A lone arginine sat on a loop at the edge of an otherwise helical binding site, much of it lined with small or hydrophobic side chains. The site belonged to an anti-sigma factor antagonist from Phycisphaerales, and the binder was a 113-residue nanobody.

The target sequence: MSNAPTITALPDGVLIAIAGDIDYSCTTALRGSIREELDKKPQRMIIDLQNVPYMDSSGVAVLVEALQAQTKGKRKLAVCCLQDKVKGIFEIARLDMVFKIFNSVDEAKEA

The starting nanobody: EVQLVESGGGVVQPGGSLRLSCVASRIDFSSSLMAWYRQTPGNQRDWLATIFSEGVAAYADSVKGRFTVSRDNAKNTVYLQMNSLRPEDTALYYCRDSSRGYWGQGTLVTVSS

In silico complex, binder last:
């Protein structure tokens, strides 16, 4: 079970750090936490996955919903620090074609 | 053996609509990541959309706003609704079980006056 995400303010947005596996057991709570931040209409949102070793389809759906919300408002979303298993799911689903993906939080901040 | 069977292709005028279907057999459809691709002669297959088990979908820029993917888990079927079709949408359209790497045979869509 993952812990509640860590929310860090940025000068122009928000950094959301998630820890632990993301699966059906936690996606309702995670979706709510991310929705609270989306409702603030940040100019950018960075989702840090460095401490997420596994993600299933329900977890990916939460991230896609966040991307859709930011894109609808012409705002940015980035994802960073994918571990190998999570990177595999992104590649299989072709999310590499739609997400801005970075190897570090610092790189995501400079984009 | 796993089978994916596309249908619904045909000839349509520019601006028209078509709905493609893909029926999956002998797979655990409810857990599968399903996708649509298309291919023109001499080119690689182009990714169009992925639909997740919950029904959330991601789209390539080339088709967003015009194409909608959906799924009916009770019928083991994924759909591609194509609106505002253009001549450049002419292609062989493939369904894919992206989780397992299986492809259907394709269904031909021709958009011409």
């Amino acid at each position: 079970m993952s812990n509640a995400p860590t929310i860090t303010a940025l000068p122009d947005g928000v950094l959301i750090a998630i820890a632990g596996d993301i699966d059906y057991s936690c996606t309702t709570a995670l979706r709510g936490s991310i929705r609270e931040e989306l409702d603030k209409k940040p100019q950018r949102m960075i989702i840090d996955l460095q401490n997420v070793p596994y993600m299933d389809s329900s977890g990916v759906a939460v991230l896609v919903e966040a991307l859709q919300a930011q894109t609808k408002g012409k705002r940015k979303l980035a994802v960073c620090c994918l571990q190998d298993k999570v990177k595999g799911i992104f590649e299989i689903a072709r999310l590499d074609m739609v997400f801005k993906i970075f190897n570090s939080v610092d790189e995501a901040k400079e984009a | 053996e796993v089978q994916l069977v596309e249908s619904g292709g045909g000839v349509v005028q520019p601006g028209g609509s078509l709905r493609l279907s893909c029926v999956a057999s002998r797979i655990d459809f409810s857990s599968s990541l399903m996708a649509w691709y298309r291919q023109t002669p001499g080119n690689q297959r182009d990714w169009l959309a992925t639909i997740f088990s919950e029904g959330v979908a991601a789209y390539a820029d080339s088709v967003k706003g015009r194409f909608t993917v959906s799924r009916d888990n009770a019928k083991n079927t994924v759909y591609l609704q194509m609106n505002s079709l253009r001549p450049e949408d002419t292609a062989l359209y493939y369904c894919r079980d992206s989780s397992r790497g299986y492809w259907g045979q394709g269904t031909l869509v021709t958009v011409s006056s």

Every structure and binding outcome here was computed, not measured. Numbering runs sequentially along each chain, without an antibody scheme.

At the start, the binder's second recognition loop, CDR2, supplied most of the contacts, including a hydrogen bond from T50 to the backbone of target A93. Framework residue W47 lay against the target's arginine, R94, and its neighbours M97 and V98. Each design below was built on the best so far, called the reference, and all mutations were in the binder.

The first design combined L33->Q, S53->N and S98->V. L33 had grazed target S57, I92 and A93, the S53 backbone had hydrogen-bonded to target S57, and S98 had brushed target I92. In the prediction, the trio appeared to impair binding severely. No reliable pose emerged, so no single mutation could be blamed.

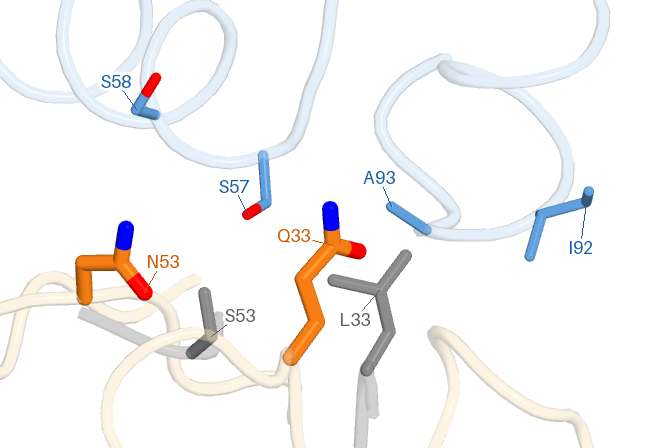
L33->Q and S53->N near target S57, S58, I92 and A93, with old side chains gray, new ones orange and target residues blue. Here and below, any dashes link polar atoms that lie close in one sampled model; only those that persist from model to model count as bonds in the text.

S53->P changed only the serine whose backbone bonded to target S57. Relative to the reference, it was predicted to bind better, and it was carried forward. The proline merely skimmed S57, and binder F52 lost its packing against target A93 and L95, so contacts did not explain the gain. Proline restricts the backbone and may have held CDR2 in a useful shape.

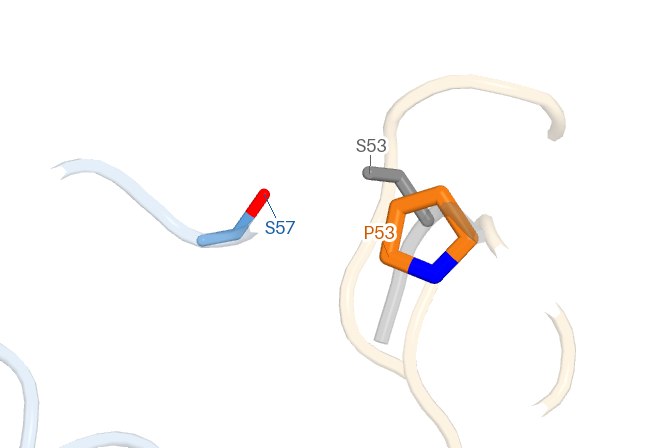
S53->P beside target S57.

Next came L33->R, F52->S and P53->R. L33 and P53 had made light contacts, while F52 had rested on target S57, V60, A61 and V64. The set yielded a far looser predicted binder with no dependable pose. Losing an aromatic ring and adding two long, charged side chains plausibly suited this uncharged patch poorly.

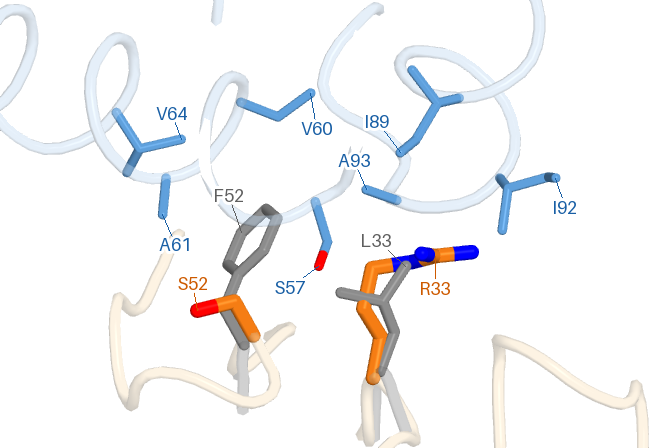
L33->R and F52->S, laid onto the earlier pose, with target S57, V60, A61, V64, I89, I92 and A93.

V56->S replaced a valine nestled against target A61, V64 and E65. The variant was expected to associate far less readily than the reference and could not be placed with confidence. Serine probably lacked the hydrophobic bulk to cover that stretch of helix.

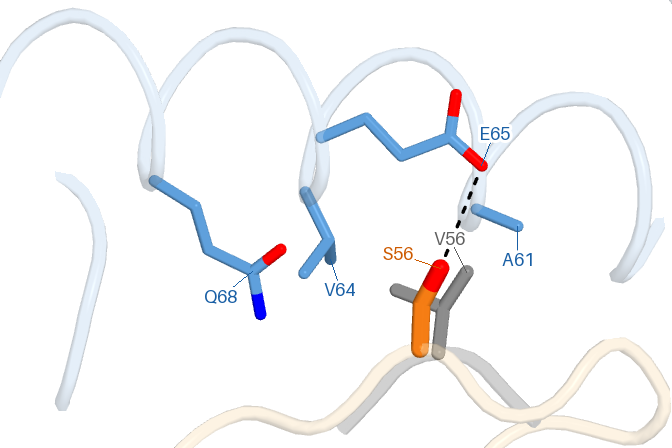
V56->S with target A61, V64, E65 and Q68.

V56->K put a positive charge where the same valine met target A61, V64 and the acidic E65. With lysine in place, the modelled engagement was much worse, and the pose was uncertain. Any attraction to E65 apparently could not replace the fit of a compact, branched side chain.

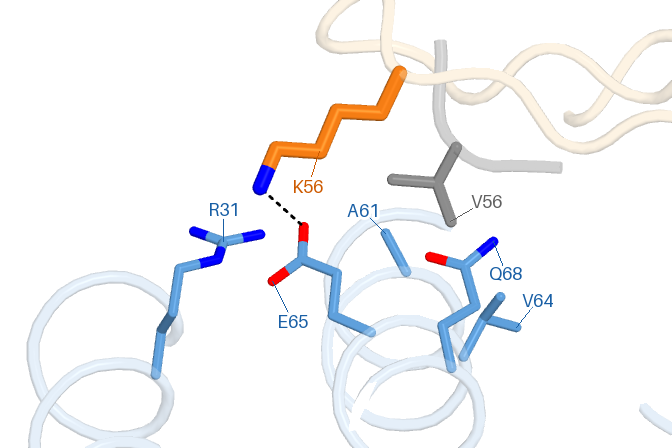
V56->K with target R31, A61, V64, E65 and Q68.

S98->Y enlarged a CDR3 serine that just reached target I92. Grafting it onto the reference greatly loosened the predicted grip and left no trustworthy pose. There may have been too little room for a ring.

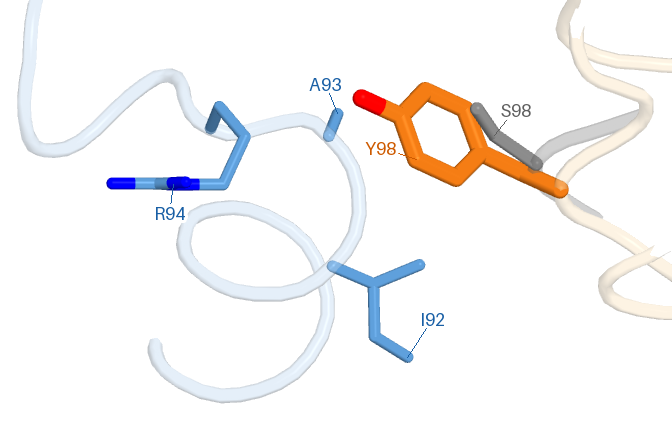
S98->Y with target I92, A93 and R94.

L33->V, V56->T and A57->Y arrived together. L33 had lightly touched the site, V56 had sat on its helix, and the A57 backbone had hydrogen-bonded to target Q68. The combination appeared to weaken computed binding sharply, with no clear pose. Added polarity at 56 or bulk at 57 could have contributed, but neither was isolated here.

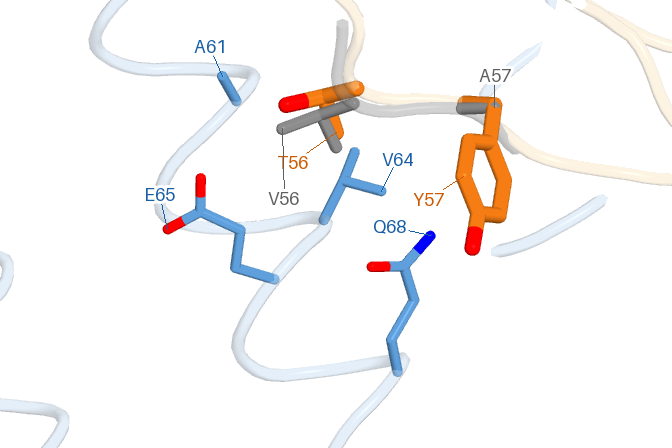
V56->T and A57->Y with target A61, V64, E65 and Q68.

A58->T altered an alanine in glancing contact with target V64 and L95. Compared with the reference, it was predicted to bind worse, even though the threonine packed against target V64 and V98. The added contact did not explain the loss, though partly burying a hydroxyl may have carried a cost.

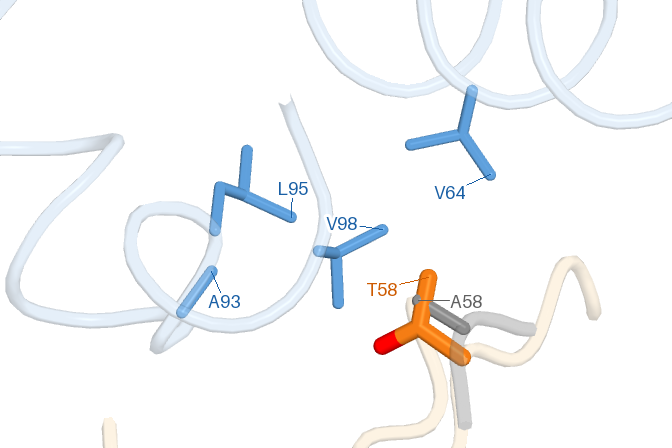
A58->T with target V64, A93, L95 and V98.

P53->L, E54->T and V56->N changed residues that had met target S57, S58 and the A61, V64 and E65 patch, respectively. They produced a much weaker binder in the model, without a settled pose. Losing both the rigid proline and the hydrophobic valine was a plausible cause.

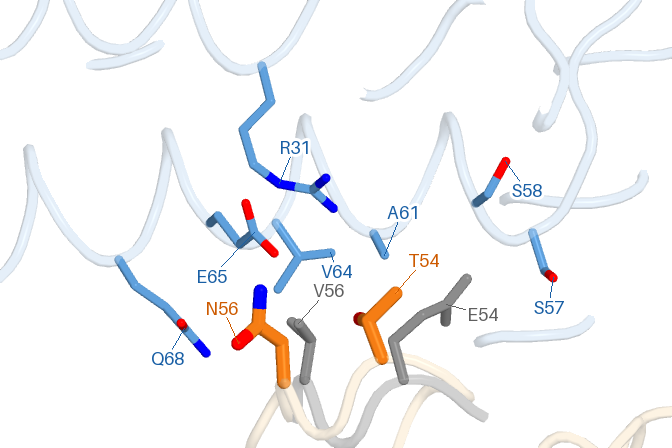
V56->N and E54->T, laid onto the earlier pose, near target S57, S58, A61, V64 and E65.

F52->V shrank the side chain that spanned target S57, V60, A61 and V64. This variant was predicted to associate more readily and became the reference. Valine kept only the V60 contact, but binder P53 and E54 now packed against target S57, and E54 also hydrogen-bonded to it. A smaller hydrophobic residue seemingly let the rest of the loop settle closer.

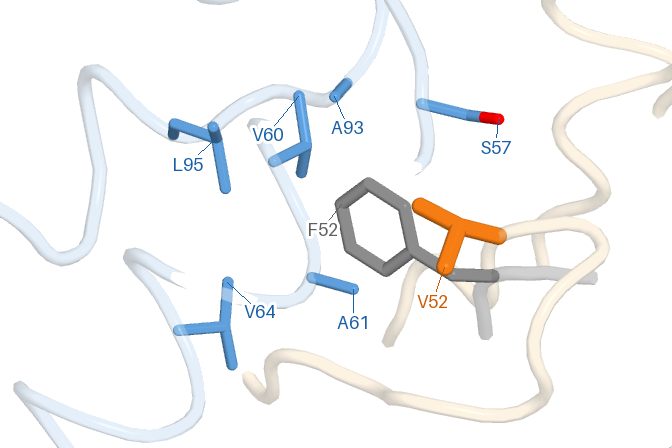
F52->V with target S57, V60, A61, V64, A93 and L95.

The next design joined D28->T, L33->I and V52->F. D28 had no persistent contact, L33 now leaned on target A93, and V52 on target V60. With these in place, the target was engaged less well in the prediction. T28 stayed clear of the interface, I33 reached target S57, I89 and A93, and F52 covered target V60, V64, A93 and L95. Given the preceding result, the restored phenylalanine was the likeliest culprit.

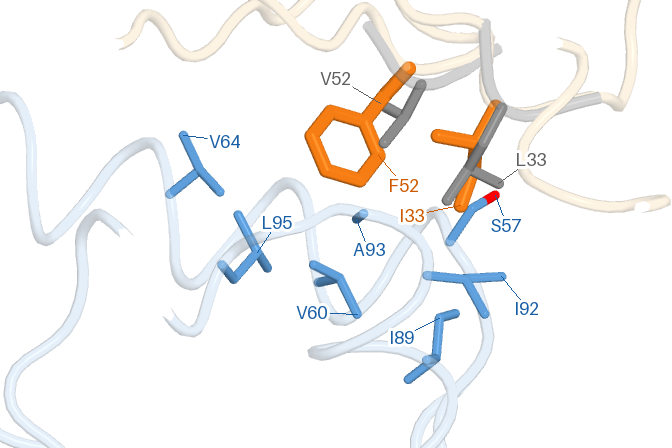
V52->F and L33->I with target S57, V60, V64, I89, I92, A93 and L95.

L33->I was then combined with S99->T and R100->N. L33 had rested on target A93, S99 had grazed target I92, and R100 had no lasting contact. Adding all three improved the predicted grip, and they were carried forward. I33 again packed against target S57, I89 and A93, while T99 and N100 gained no contacts. Isoleucine's broader packing offered an explanation, but it was never tested alone.

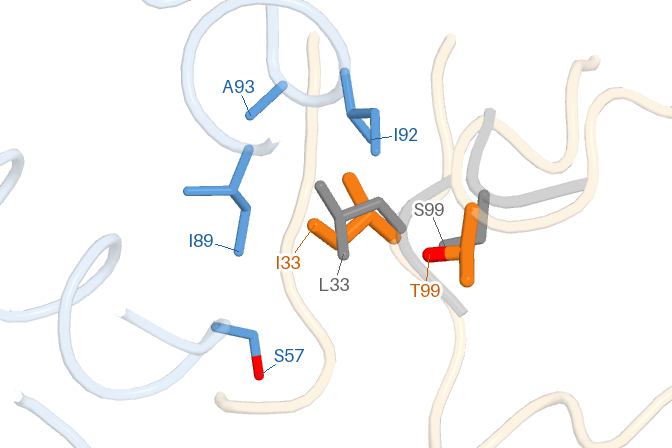
L33->I and S99->T with target S57, I89, I92 and A93.

V52->F, V56->S and A57->T changed the valine on target V60, the valine on target A61, V64 and E65, and the alanine bonded to target Q68. Together they appeared to damage modelled binding badly. F52 spread over target S57, V60, A93 and L95, but S56 retained only A61, and T57 lost the hydrogen bond, just brushing V64 and Q68. The ring's wider reach seemed no substitute for the hold on the helix.

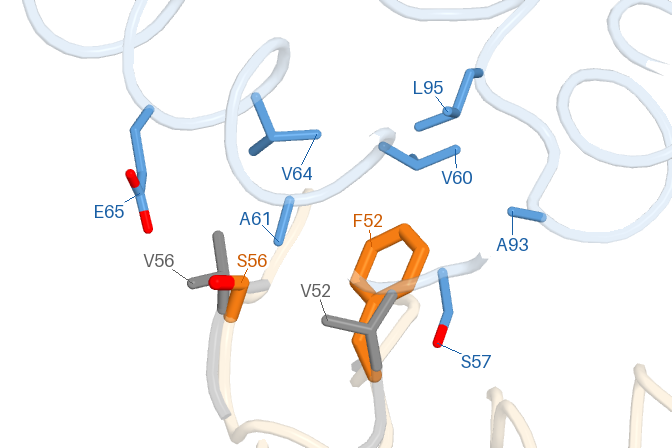
V52->F and V56->S with target S57, V60, A61, V64, E65, A93 and L95.

P53->W swapped the proline lying against target S57 for the largest side chain. Relative to the reference, it was expected to bind far worse, and no convincing pose was found. Crowding, a more flexible loop or both could have been responsible.

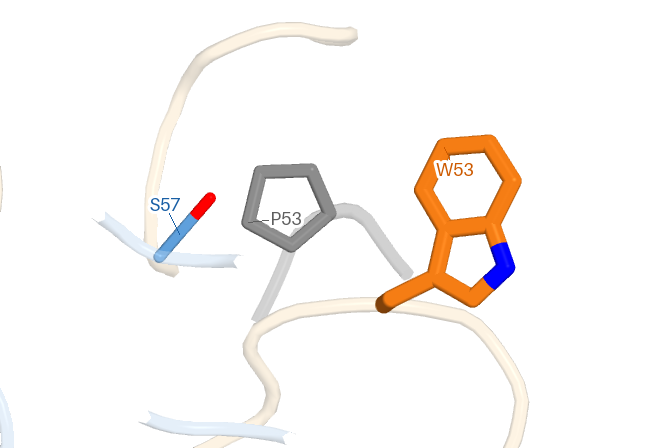
P53->W, laid onto the earlier pose, beside target S57.

P53->Y, V56->N and S98->L followed. P53 had pressed on target S57, V56 on its helical patch, and S98 by now on target I92. The result was a far looser predicted binder whose position was unresolved. The effects could not be separated, though each echoed an earlier setback: bulk at 53 or 98, and polarity at 56.

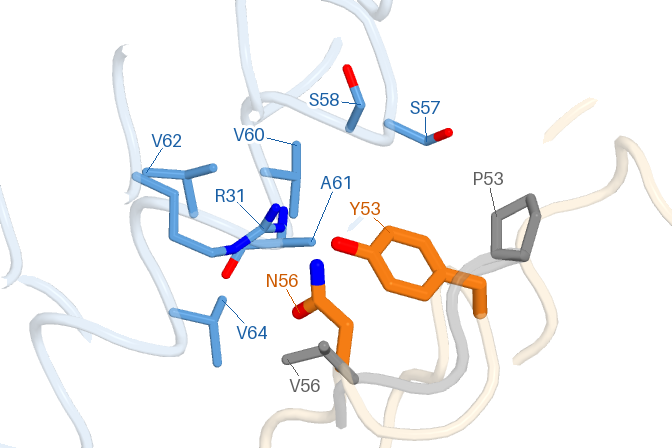
V56->N and P53->Y, laid onto the earlier pose, near target S57, S58, V60, A61 and V64.

A57->L enlarged the alanine whose backbone bonded to target Q68. The variant was computed to associate much less readily. Leucine lost that bond and packed against target V60, A61, V64 and L95, while binder A58 gained target V98. Meanwhile, binder V52 came off target V60, and P53 and E54 stopped packing against target S57. The leucine probably made its contacts by displacing the loop.

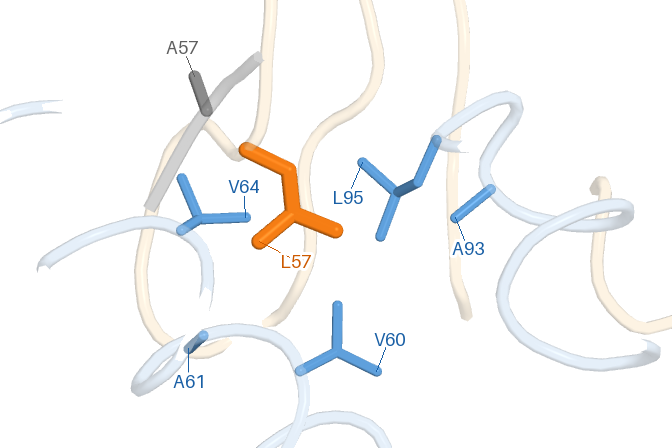
A57->L with target V60, A61, V64, A93 and L95.

E54->S shortened a glutamate that lay against target S57 and S58, hydrogen-bonding to the former and to the latter's backbone. With serine there, predicted engagement was far worse. S54 only grazed target A61, presumably being too short to make the same bonds.

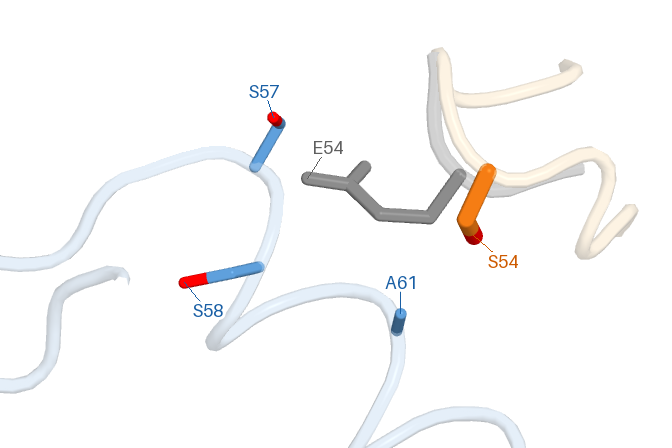
E54->S with target S57, S58 and A61.

P53->S restored the original residue where proline met target S57. This greatly loosened the modelled grip. Serine made only faint contact with target A61. The backbones of binder S31 and G55 gained hydrogen bonds to target S57 and Q68, respectively, and binder A58 reached target V98. However, binder I33 lost target I89, and E54 lost its hold on target S57. The rearrangement supported the idea that proline organized the loop.

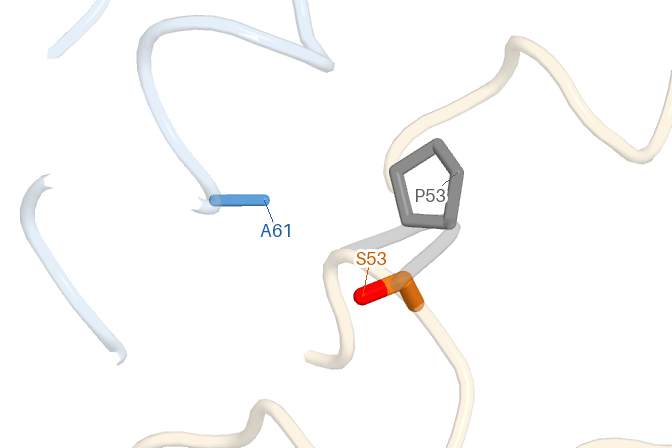
P53->S beside target A61, with the old binder laid onto the new pose.

The best design therefore carried L33->I, F52->V, S53->P, S99->T and R100->N. It was predicted to bind far better than the starting nanobody, with a confidently modelled interface.

Its sequence: EVQLVESGGGVVQPGGSLRLSCVASRIDFSSSIMAWYRQTPGNQRDWLATIVPEGVAAYADSVKGRFTVSRDNAKNTVYLQMNSLRPEDTALYYCRDSTNGYWGQGTLVTVSS

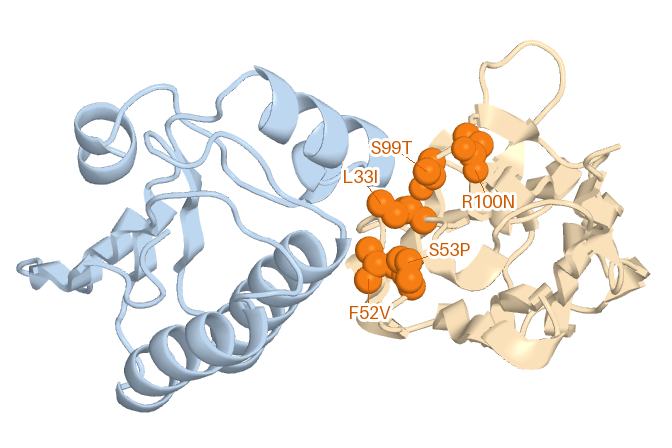
The whole final complex, with the target pale blue, the binder pale orange and side chains that differ from the start as orange spheres.

For this target, the predictions favored a CDR2 with closely fitting, mostly compact side chains. That meant a small hydrophobic valine at 52 on target V60, proline at 53 against target S57, and a glutamate at 54 long enough to hydrogen-bond with target S57 and S58. Valine at 56 covered target A61, V64 and E65, and alanine at 57 left its backbone placed for target Q68.

Around that core, binder I33 met target S57, I89 and A93, and a small serine at 98 fitted against target I92. Binder T50 bonded to target A93, and W47 covered target R94, M97 and V98, although neither position was varied.

The predictions disfavored polar or charged residues at 56, replacing the proline at 53, shortening 54 to serine, and extra bulk at 52, 57, 58 or 98. Larger side chains often touched more of the target in designs that fared worse, so a mutation was best judged by what happened to its neighbours' contacts as well as its own.